Binding a Bacteroidota nucleotidyl transferase domain protein with an antibody Fv

The target is a polymerase nucleotidyl transferase domain-containing protein from Bacteroidota: MIEKSIILGLILKIANSINPDKIFLIGSYASGNANNDSDIDLLVIKETKEPKYKRSIEIQRLLIGTKLPVDVVVYTNEEFEKEKNKNYSFVNVAIQDAQLMYERK

The starting Fv, numbered sequentially along each chain: VH: QVQLVQSGAEVKKPGSSVKVSCKASGYTLTGKLMHWVRQAPGQGLEWIGYIRFDDGGAEYNQKFKDKATITADESTNTAYMELSSLRSEDTAVYYCARRYDGPLYWGQGTLVTVSS VL: DIQMTQSPSTLSASVGDRVTITCSASSSILNVHWYQQKPGKAPKLLIYTTSHLASGVPARFSGSGSGTEFTLTISSLQPDDFATYYCHQDFLNQWTFGQGTKVEVK

All structures here, and all verdicts on whether a change strengthens, weakens or preserves binding, are computed rather than measured.

Round 1. Light-chain Ile29 in CDR-L1 grazes target Leu8, and light-chain Ser51 in CDR-L2 rests against target Lys105. Does the p.Ile29Val/p.Ser51Gln variant hold onto the target as well as the starting design? Result: No, it is predicted to hold on less well, so the starting design remains the incumbent. Val29 still grazes target Leu8, while Gln51 only brushes target Glu103 and Lys105. Light-chain His52 gains a hydrogen bond to target Glu103, but heavy-chain Asp101 loses its salt bridge to target Lys84. The weakened lysine contacts may explain the decline, though neither change is tested alone.

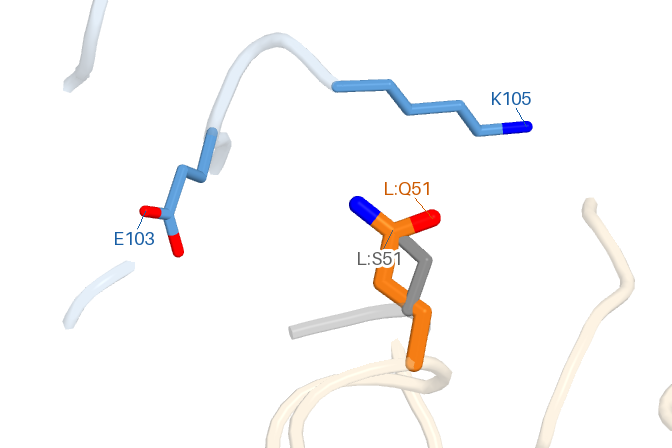
Light-chain p.Ser51Gln, with the old side chain in gray, the new one in orange, and target Glu103 and Lys105 in blue. Throughout, dashed lines are the polar contacts of just the one model drawn; the text counts only contacts that most of the models share.

Round 2. Light-chain p.Ser51Asp puts an acid in place of the serine lying against target Lys105. Where does this variant stand relative to the incumbent? Result: Behind it in predicted binding. Asp51 forms a salt bridge with target Lys105, but light-chain Leu30 loses target Ile11, and the hydrogen bond from light-chain Asn31 moves from the backbone of target Met101 to that of Leu100. The new charge pair apparently fails to repay these disturbances. With round 1, this suggests that a small, neutral residue suits the position.

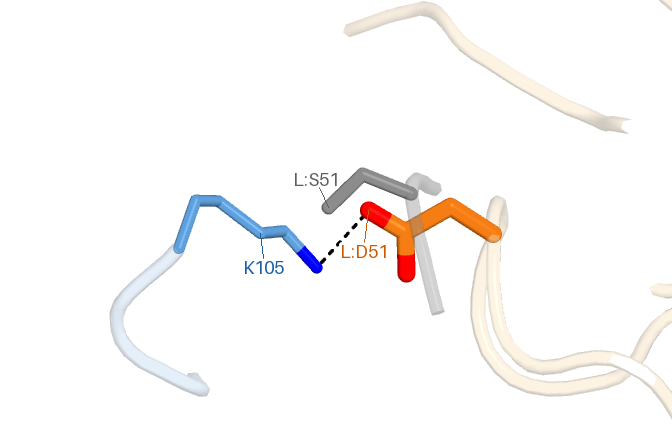
Light-chain p.Ser51Asp beside target Lys105.

Round 3. Heavy-chain Arg52 in CDR-H2 lies against target loop residues Gly32 and Asn33 and hydrogen-bonds to that glycine's backbone. Is p.Arg52Lys predicted to improve on the incumbent? Result: No, it is a large step backward. The variant cannot be placed reliably on the target, so its contacts are unknown. Since lysine keeps the positive charge, the loop probably needs arginine's flat guanidinium group, with its reach and hydrogen-bonding geometry.

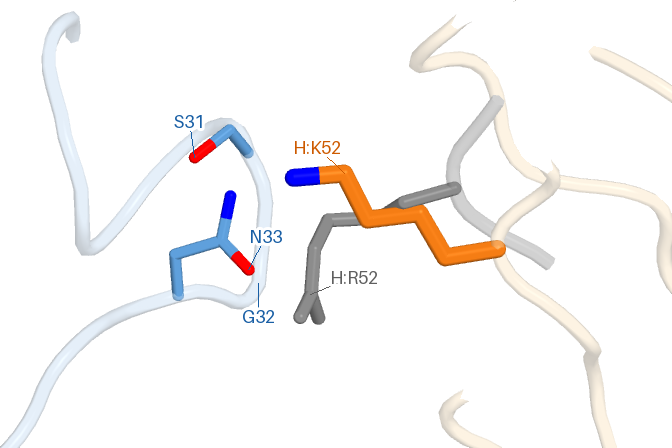
Heavy-chain p.Arg52Lys with target Ser31, Gly32 and Asn33.

Round 4. Heavy-chain Asp101 in CDR-H3 packs against target Lys84 and forms a salt bridge with it. Does p.Asp101Glu leave the Fv binding better or worse than the incumbent? Result: Better, by prediction, and the change is carried forward. Glu101 keeps both interactions and also reaches target Ile95. Its extra methylene seems to add nonpolar contact while preserving the charge pair. That apparently outweighs the packing lost between heavy-chain Thr30 and target Gln96, and between light-chain Thr49 and target Leu100.

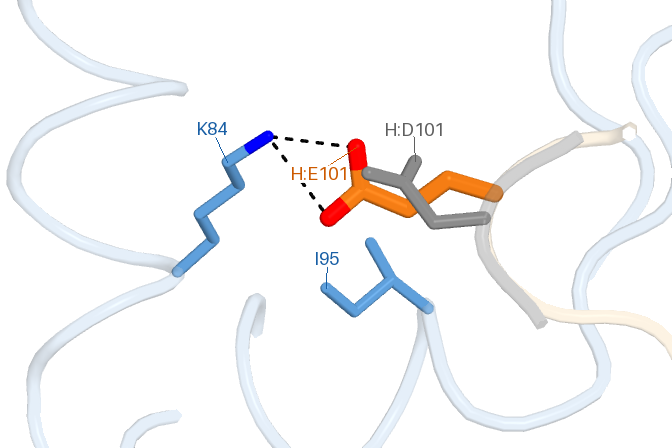
Heavy-chain p.Asp101Glu with target Lys84 and Ile95.

Round 5. Light-chain Tyr48, a framework residue, makes only glancing contact with target Leu100 and Glu103 in the incumbent. After p.Tyr48Asp, does the Fv bind more or less avidly? Result: Much less avidly, according to the prediction. Asp48 finds no lasting contact, and heavy-chain Glu101 loses its packing and salt bridge with target Lys84. Removing the ring may withdraw support from CDR-H3, and an acid near target Glu103 may be repelled.

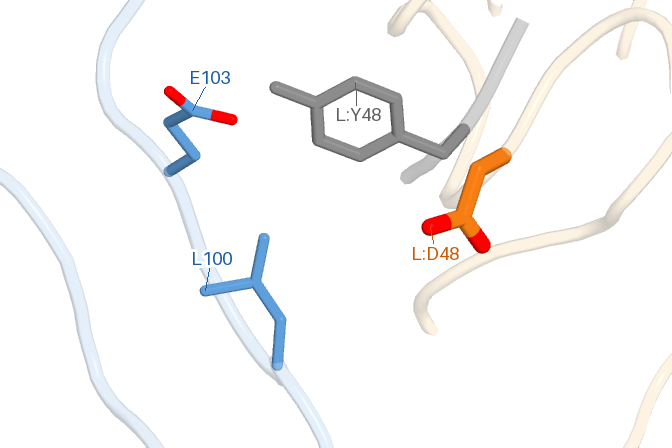
Light-chain p.Tyr48Asp with target Leu100 and Glu103.

Round 6. Light-chain Asn31 in CDR-L1 hydrogen-bonds to the backbone of target Met101, in a strand. How does p.Asn31Arg compare with the incumbent in affinity? Result: Its predicted affinity falls far short. No dependable binding arrangement emerges. A plausible inference is that the short amide fits close against the strand, where a long, charged arginine has too little room.

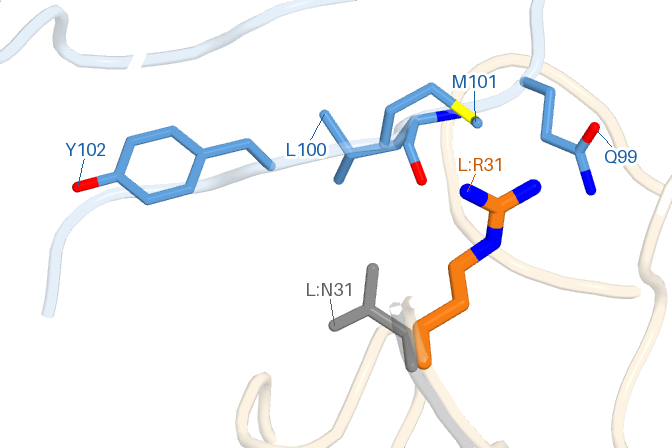
Light-chain p.Asn31Arg, laid onto the earlier design's pose, with target Gln99, Leu100, Met101 and Tyr102.

Round 7. Light-chain Thr49 in CDR-L2 now just skims target Leu100 and Glu103. Does the p.Thr49Ile variant still hold onto the target as well as the incumbent? Result: Yes, and it is predicted to hold on better, so the change joins heavy-chain Glu101 in the incumbent. Ile49 settles against target Leu100 and Met101, while neighboring light-chain Tyr48 gains packing and a hydrogen bond with target Glu103. Isoleucine keeps threonine's branched shape but is larger and nonpolar, which likely suits this hydrophobic stretch of strand.

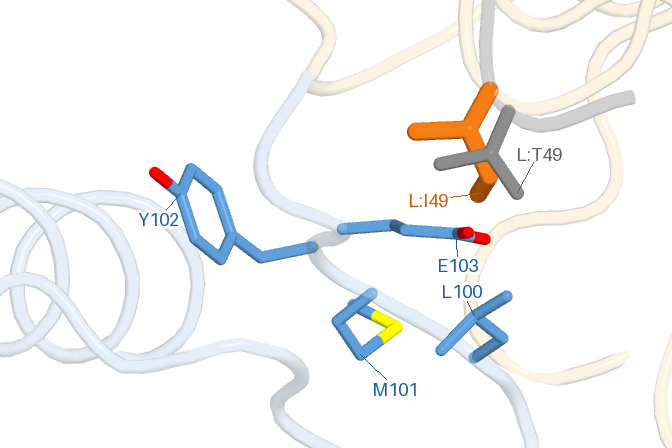
Light-chain p.Thr49Ile with target Leu100, Met101, Tyr102 and Glu103.

Round 8. Heavy-chain Lys32 in CDR-H1 hydrogen-bonds through its backbone to target Asp97, while heavy-chain Gly102 in CDR-H3 has no persistent target contact. Where does p.Lys32Asn/p.Gly102Ser stand relative to the incumbent? Result: Ahead in predicted binding, and both changes are kept. Asn32 lies against target Gln96 and Asp97, making a backbone-to-backbone hydrogen bond with the former and a side-chain hydrogen bond with the latter. Ser102 meets target Leu100. Nearby, heavy-chain Gly31 bonds to target Gln96, heavy-chain Arg99 bonds to the backbone of target Ala98, and heavy-chain Tyr100 packs against target Ile95. Both loops seem to seat more closely, but the credit cannot be divided between the changes.

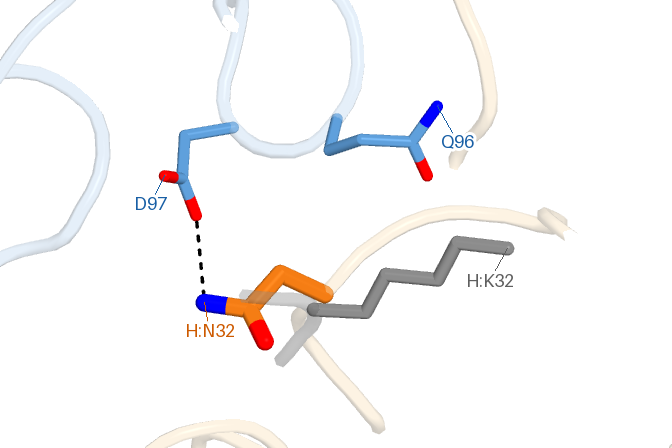
Heavy-chain p.Lys32Asn with target Gln96 and Asp97.

Round 9. Heavy-chain Leu29 in CDR-H1 brushes target Gln96. Heavy-chain Arg99 in CDR-H3 bonds to the backbone of target Ala98 and leans on target Gln99. Is p.Leu29Tyr/p.Arg99Lys predicted to improve on the incumbent? Result: No, it is a step backward. Tyr29 makes no stable contact, and Lys99 only grazes target Gln96 and Gln99, without the backbone bond. Heavy-chain Asn32 also lets go of target Asp97. Lysine may again be a poor substitute for arginine's hydrogen bonding, although the bulky tyrosine could share the blame.

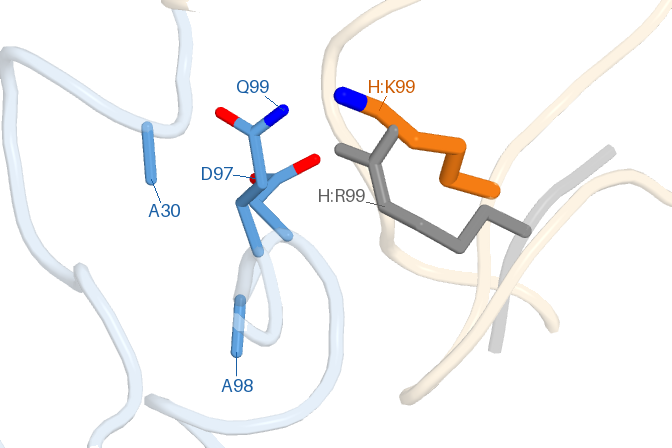
Heavy-chain p.Arg99Lys with target Ala30, Asp97, Ala98 and Gln99.

Round 10. Heavy-chain Tyr100 rests on target Ile95. Light-chain Leu92 in CDR-L3 packs against target Lys4 and bonds through its backbone to target Gln99. Does p.Tyr100Asp/p.Leu92Phe leave binding better or worse than the incumbent's? Result: Far worse, as modelled. Phe92 contacts target Lys4, Ile7 and Leu25 but lacks the backbone bond, and light-chain Phe91 loses target Ile7. Asp100 makes no lasting contact. An acid probably suits target Ile95 poorly, and the new ring may displace its neighbor, but these effects cannot be separated.

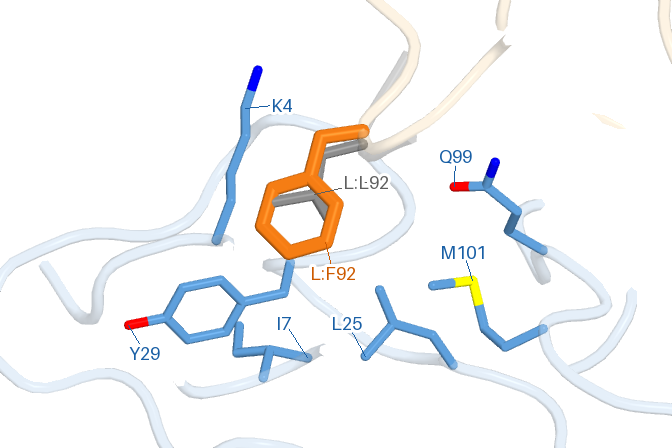
Light-chain p.Leu92Phe with target Lys4, Ile7, Leu25, Tyr29, Gln99 and Met101.

Round 11. Light-chain His52 in CDR-L2 sits against target Glu103 and hydrogen-bonds to the backbone of target Glu103 and Arg104. After p.His52Ile, does the Fv bind more or less avidly than the incumbent? Result: Far less avidly, the computation suggests. Ile52 still packs against target Glu103, but its side chain cannot form hydrogen bonds. Contacts also rearrange farther away, where heavy-chain Asn32 trades target Asp97 for target Ser31 and Asn33. Histidine's polar ring appears to supply an anchor that packing alone cannot replace.

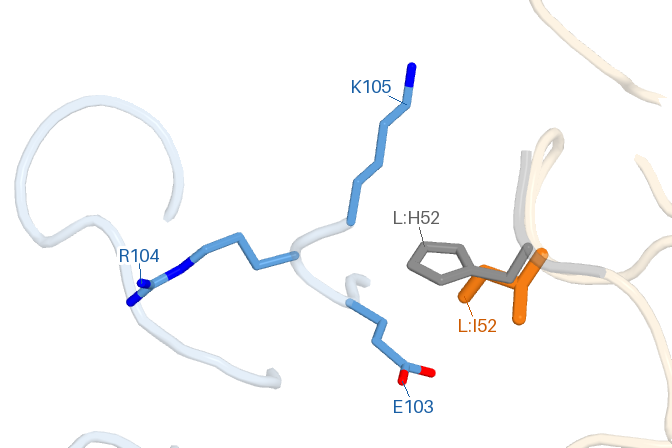
Light-chain p.His52Ile with target Glu103, Arg104 and Lys105.

Round 12. Heavy-chain Leu29 lightly touches target Gln96, and light-chain Leu92 has its packing with target Lys4 and backbone bond to target Gln99. How does p.Leu29Phe/p.Leu92Gln compare with the incumbent in affinity? Result: It is predicted to fall far short. The Fv shifts on the target. Gln92 keeps the backbone bond but leaves target Lys4, instead contacting target Gly32 and bonding to the backbone of target Tyr29. Phe29 has no steady partner, and heavy-chain Asn32 loses target Asp97. The new contacts apparently fail to compensate, and either change could drive the shift.

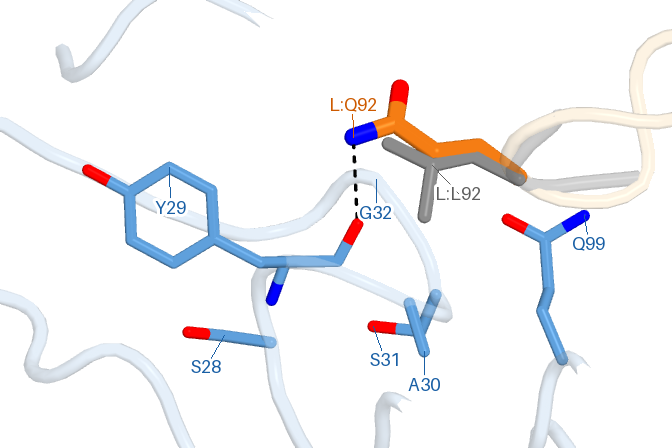
Light-chain p.Leu92Gln, with the old binder laid onto the new pose, beside target Ser28, Tyr29, Ala30, Ser31, Gly32 and Gln99.

Round 13. Light-chain Leu92 engages target Lys4 and Gln99, while light-chain Asn93 hydrogen-bonds to the backbone of target Ala30. Does p.Leu92Pro/p.Asn93Ser hold onto the target as well as the incumbent? Result: No, it is expected to hold on less well. Pro92 keeps the packing with target Lys4 but loses the bond to target Gln99, Ser93 falls out of contact, and heavy-chain Asn32 again loses target Asp97. Proline restricts the backbone and has no amide hydrogen, while serine is shorter than asparagine, so either could contribute.

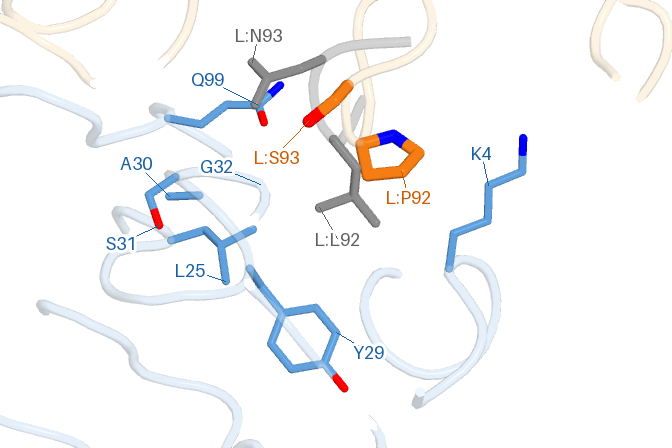
Light-chain p.Leu92Pro/p.Asn93Ser with target Lys4, Leu25, Tyr29, Ala30, Ser31, Gly32 and Gln99.

Round 14. Heavy-chain Gly31 in CDR-H1 hydrogen-bonds through its backbone to target Gln96. Where does p.Gly31Leu stand relative to the incumbent? Result: About level in predicted binding, and the incumbent stays. Leu31 merely skims target Ile95 and Gln96. The backbone bond disappears, as does the packing of heavy-chain Tyr100 against target Ile95, which suggests that neither contact is essential.

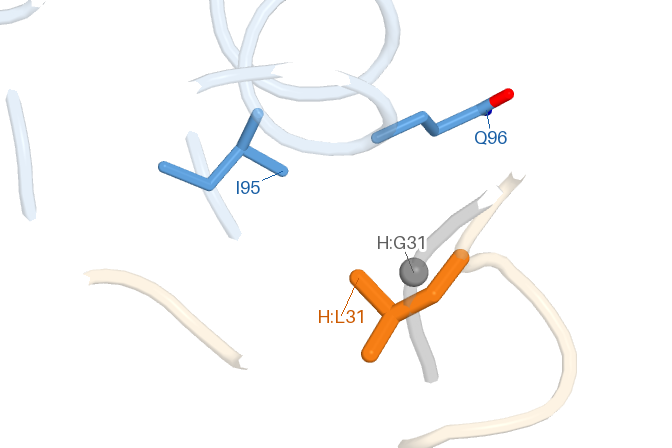
Heavy-chain p.Gly31Leu with target Ile95 and Gln96.

Round 15. Light-chain Leu30 in CDR-L1 nestles among target Leu8, Ile11, Leu12 and Met101. Light-chain Asp90 in CDR-L3 bonds through its backbone to target Gln99. Is p.Leu30Val/p.Asp90Tyr predicted to improve on the incumbent? Result: No, it is a large step backward. Val30 retains only target Leu8, Tyr90 scarcely meets target Gln99, and heavy-chain Asn32 parts from target Asp97. Valine is probably too short to cover the hydrophobic patch, and tyrosine's bulk may distort CDR-L3, though their separate costs are unknown.

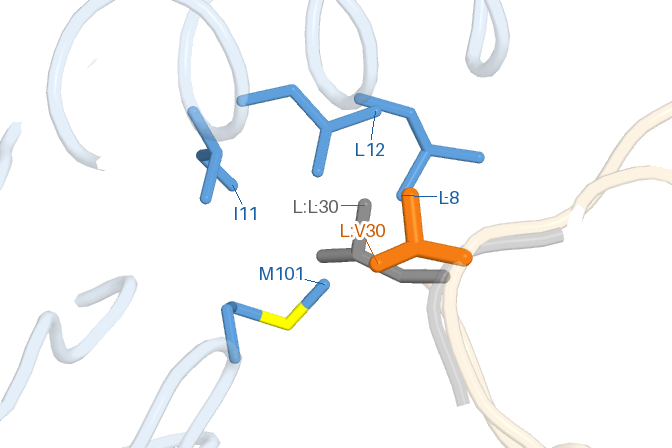
Light-chain p.Leu30Val with target Leu8, Ile11, Leu12 and Met101.

The best design overall is the incumbent from round 8, which is predicted to bind far better than the start. It carries heavy-chain p.Lys32Asn/p.Asp101Glu/p.Gly102Ser and light-chain p.Thr49Ile, and its interface is modelled with confidence.

Its sequence: VH: QVQLVQSGAEVKKPGSSVKVSCKASGYTLTGNLMHWVRQAPGQGLEWIGYIRFDDGGAEYNQKFKDKATITADESTNTAYMELSSLRSEDTAVYYCARRYESPLYWGQGTLVTVSS VL: DIQMTQSPSTLSASVGDRVTITCSASSSILNVHWYQQKPGKAPKLLIYITSHLASGVPARFSGSGSGTEFTLTISSLQPDDFATYYCHQDFLNQWTFGQGTKVEVK

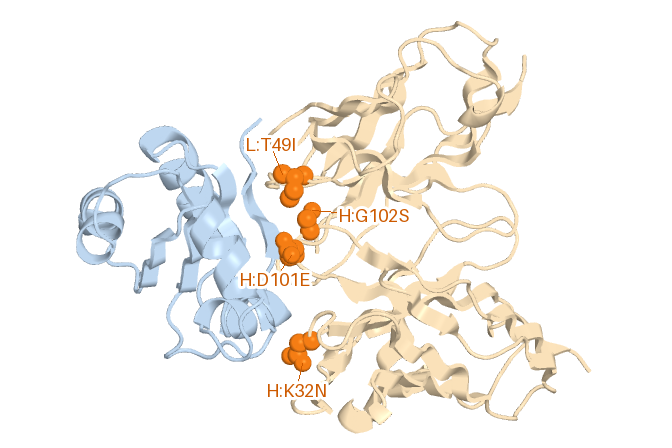
The whole final complex, with the target in pale blue, the binder in pale orange, and the side chains that differ from the start as orange spheres.

Against this target, the predictions favor nonpolar side chains long enough to reach its hydrophobic surfaces. Light-chain Leu30 and Phe91 cover the target's first helix and Met101, and light-chain Ile49 lies on target Leu100. At heavy-chain position 101, they favor glutamate, which pairs with target Lys84 while reaching target Ile95.

Where the target offers its backbone, the predictions favor polar side chains of a particular shape: heavy-chain Arg52 near target Ser31 to Asn33, light-chain Asn31 at target Met101, and light-chain His52 at target Glu103 and Arg104. They also favor keeping the aromatic light-chain Tyr48. Paired changes give less direct support for heavy-chain Asn32 and Ser102, heavy-chain Arg99, and the hydrogen bonds from light-chain Asp90, Leu92 and Asn93 to target Gln99 and Ala30.

The predictions argue against lysine at heavy-chain position 52 and, in the light chain, against aspartate at 48 or 51, arginine at 31 and isoleucine at 52. More broadly, they favor modest changes that extend a good contact, and disfavor new contacts that come at the expense of established hydrogen bonds.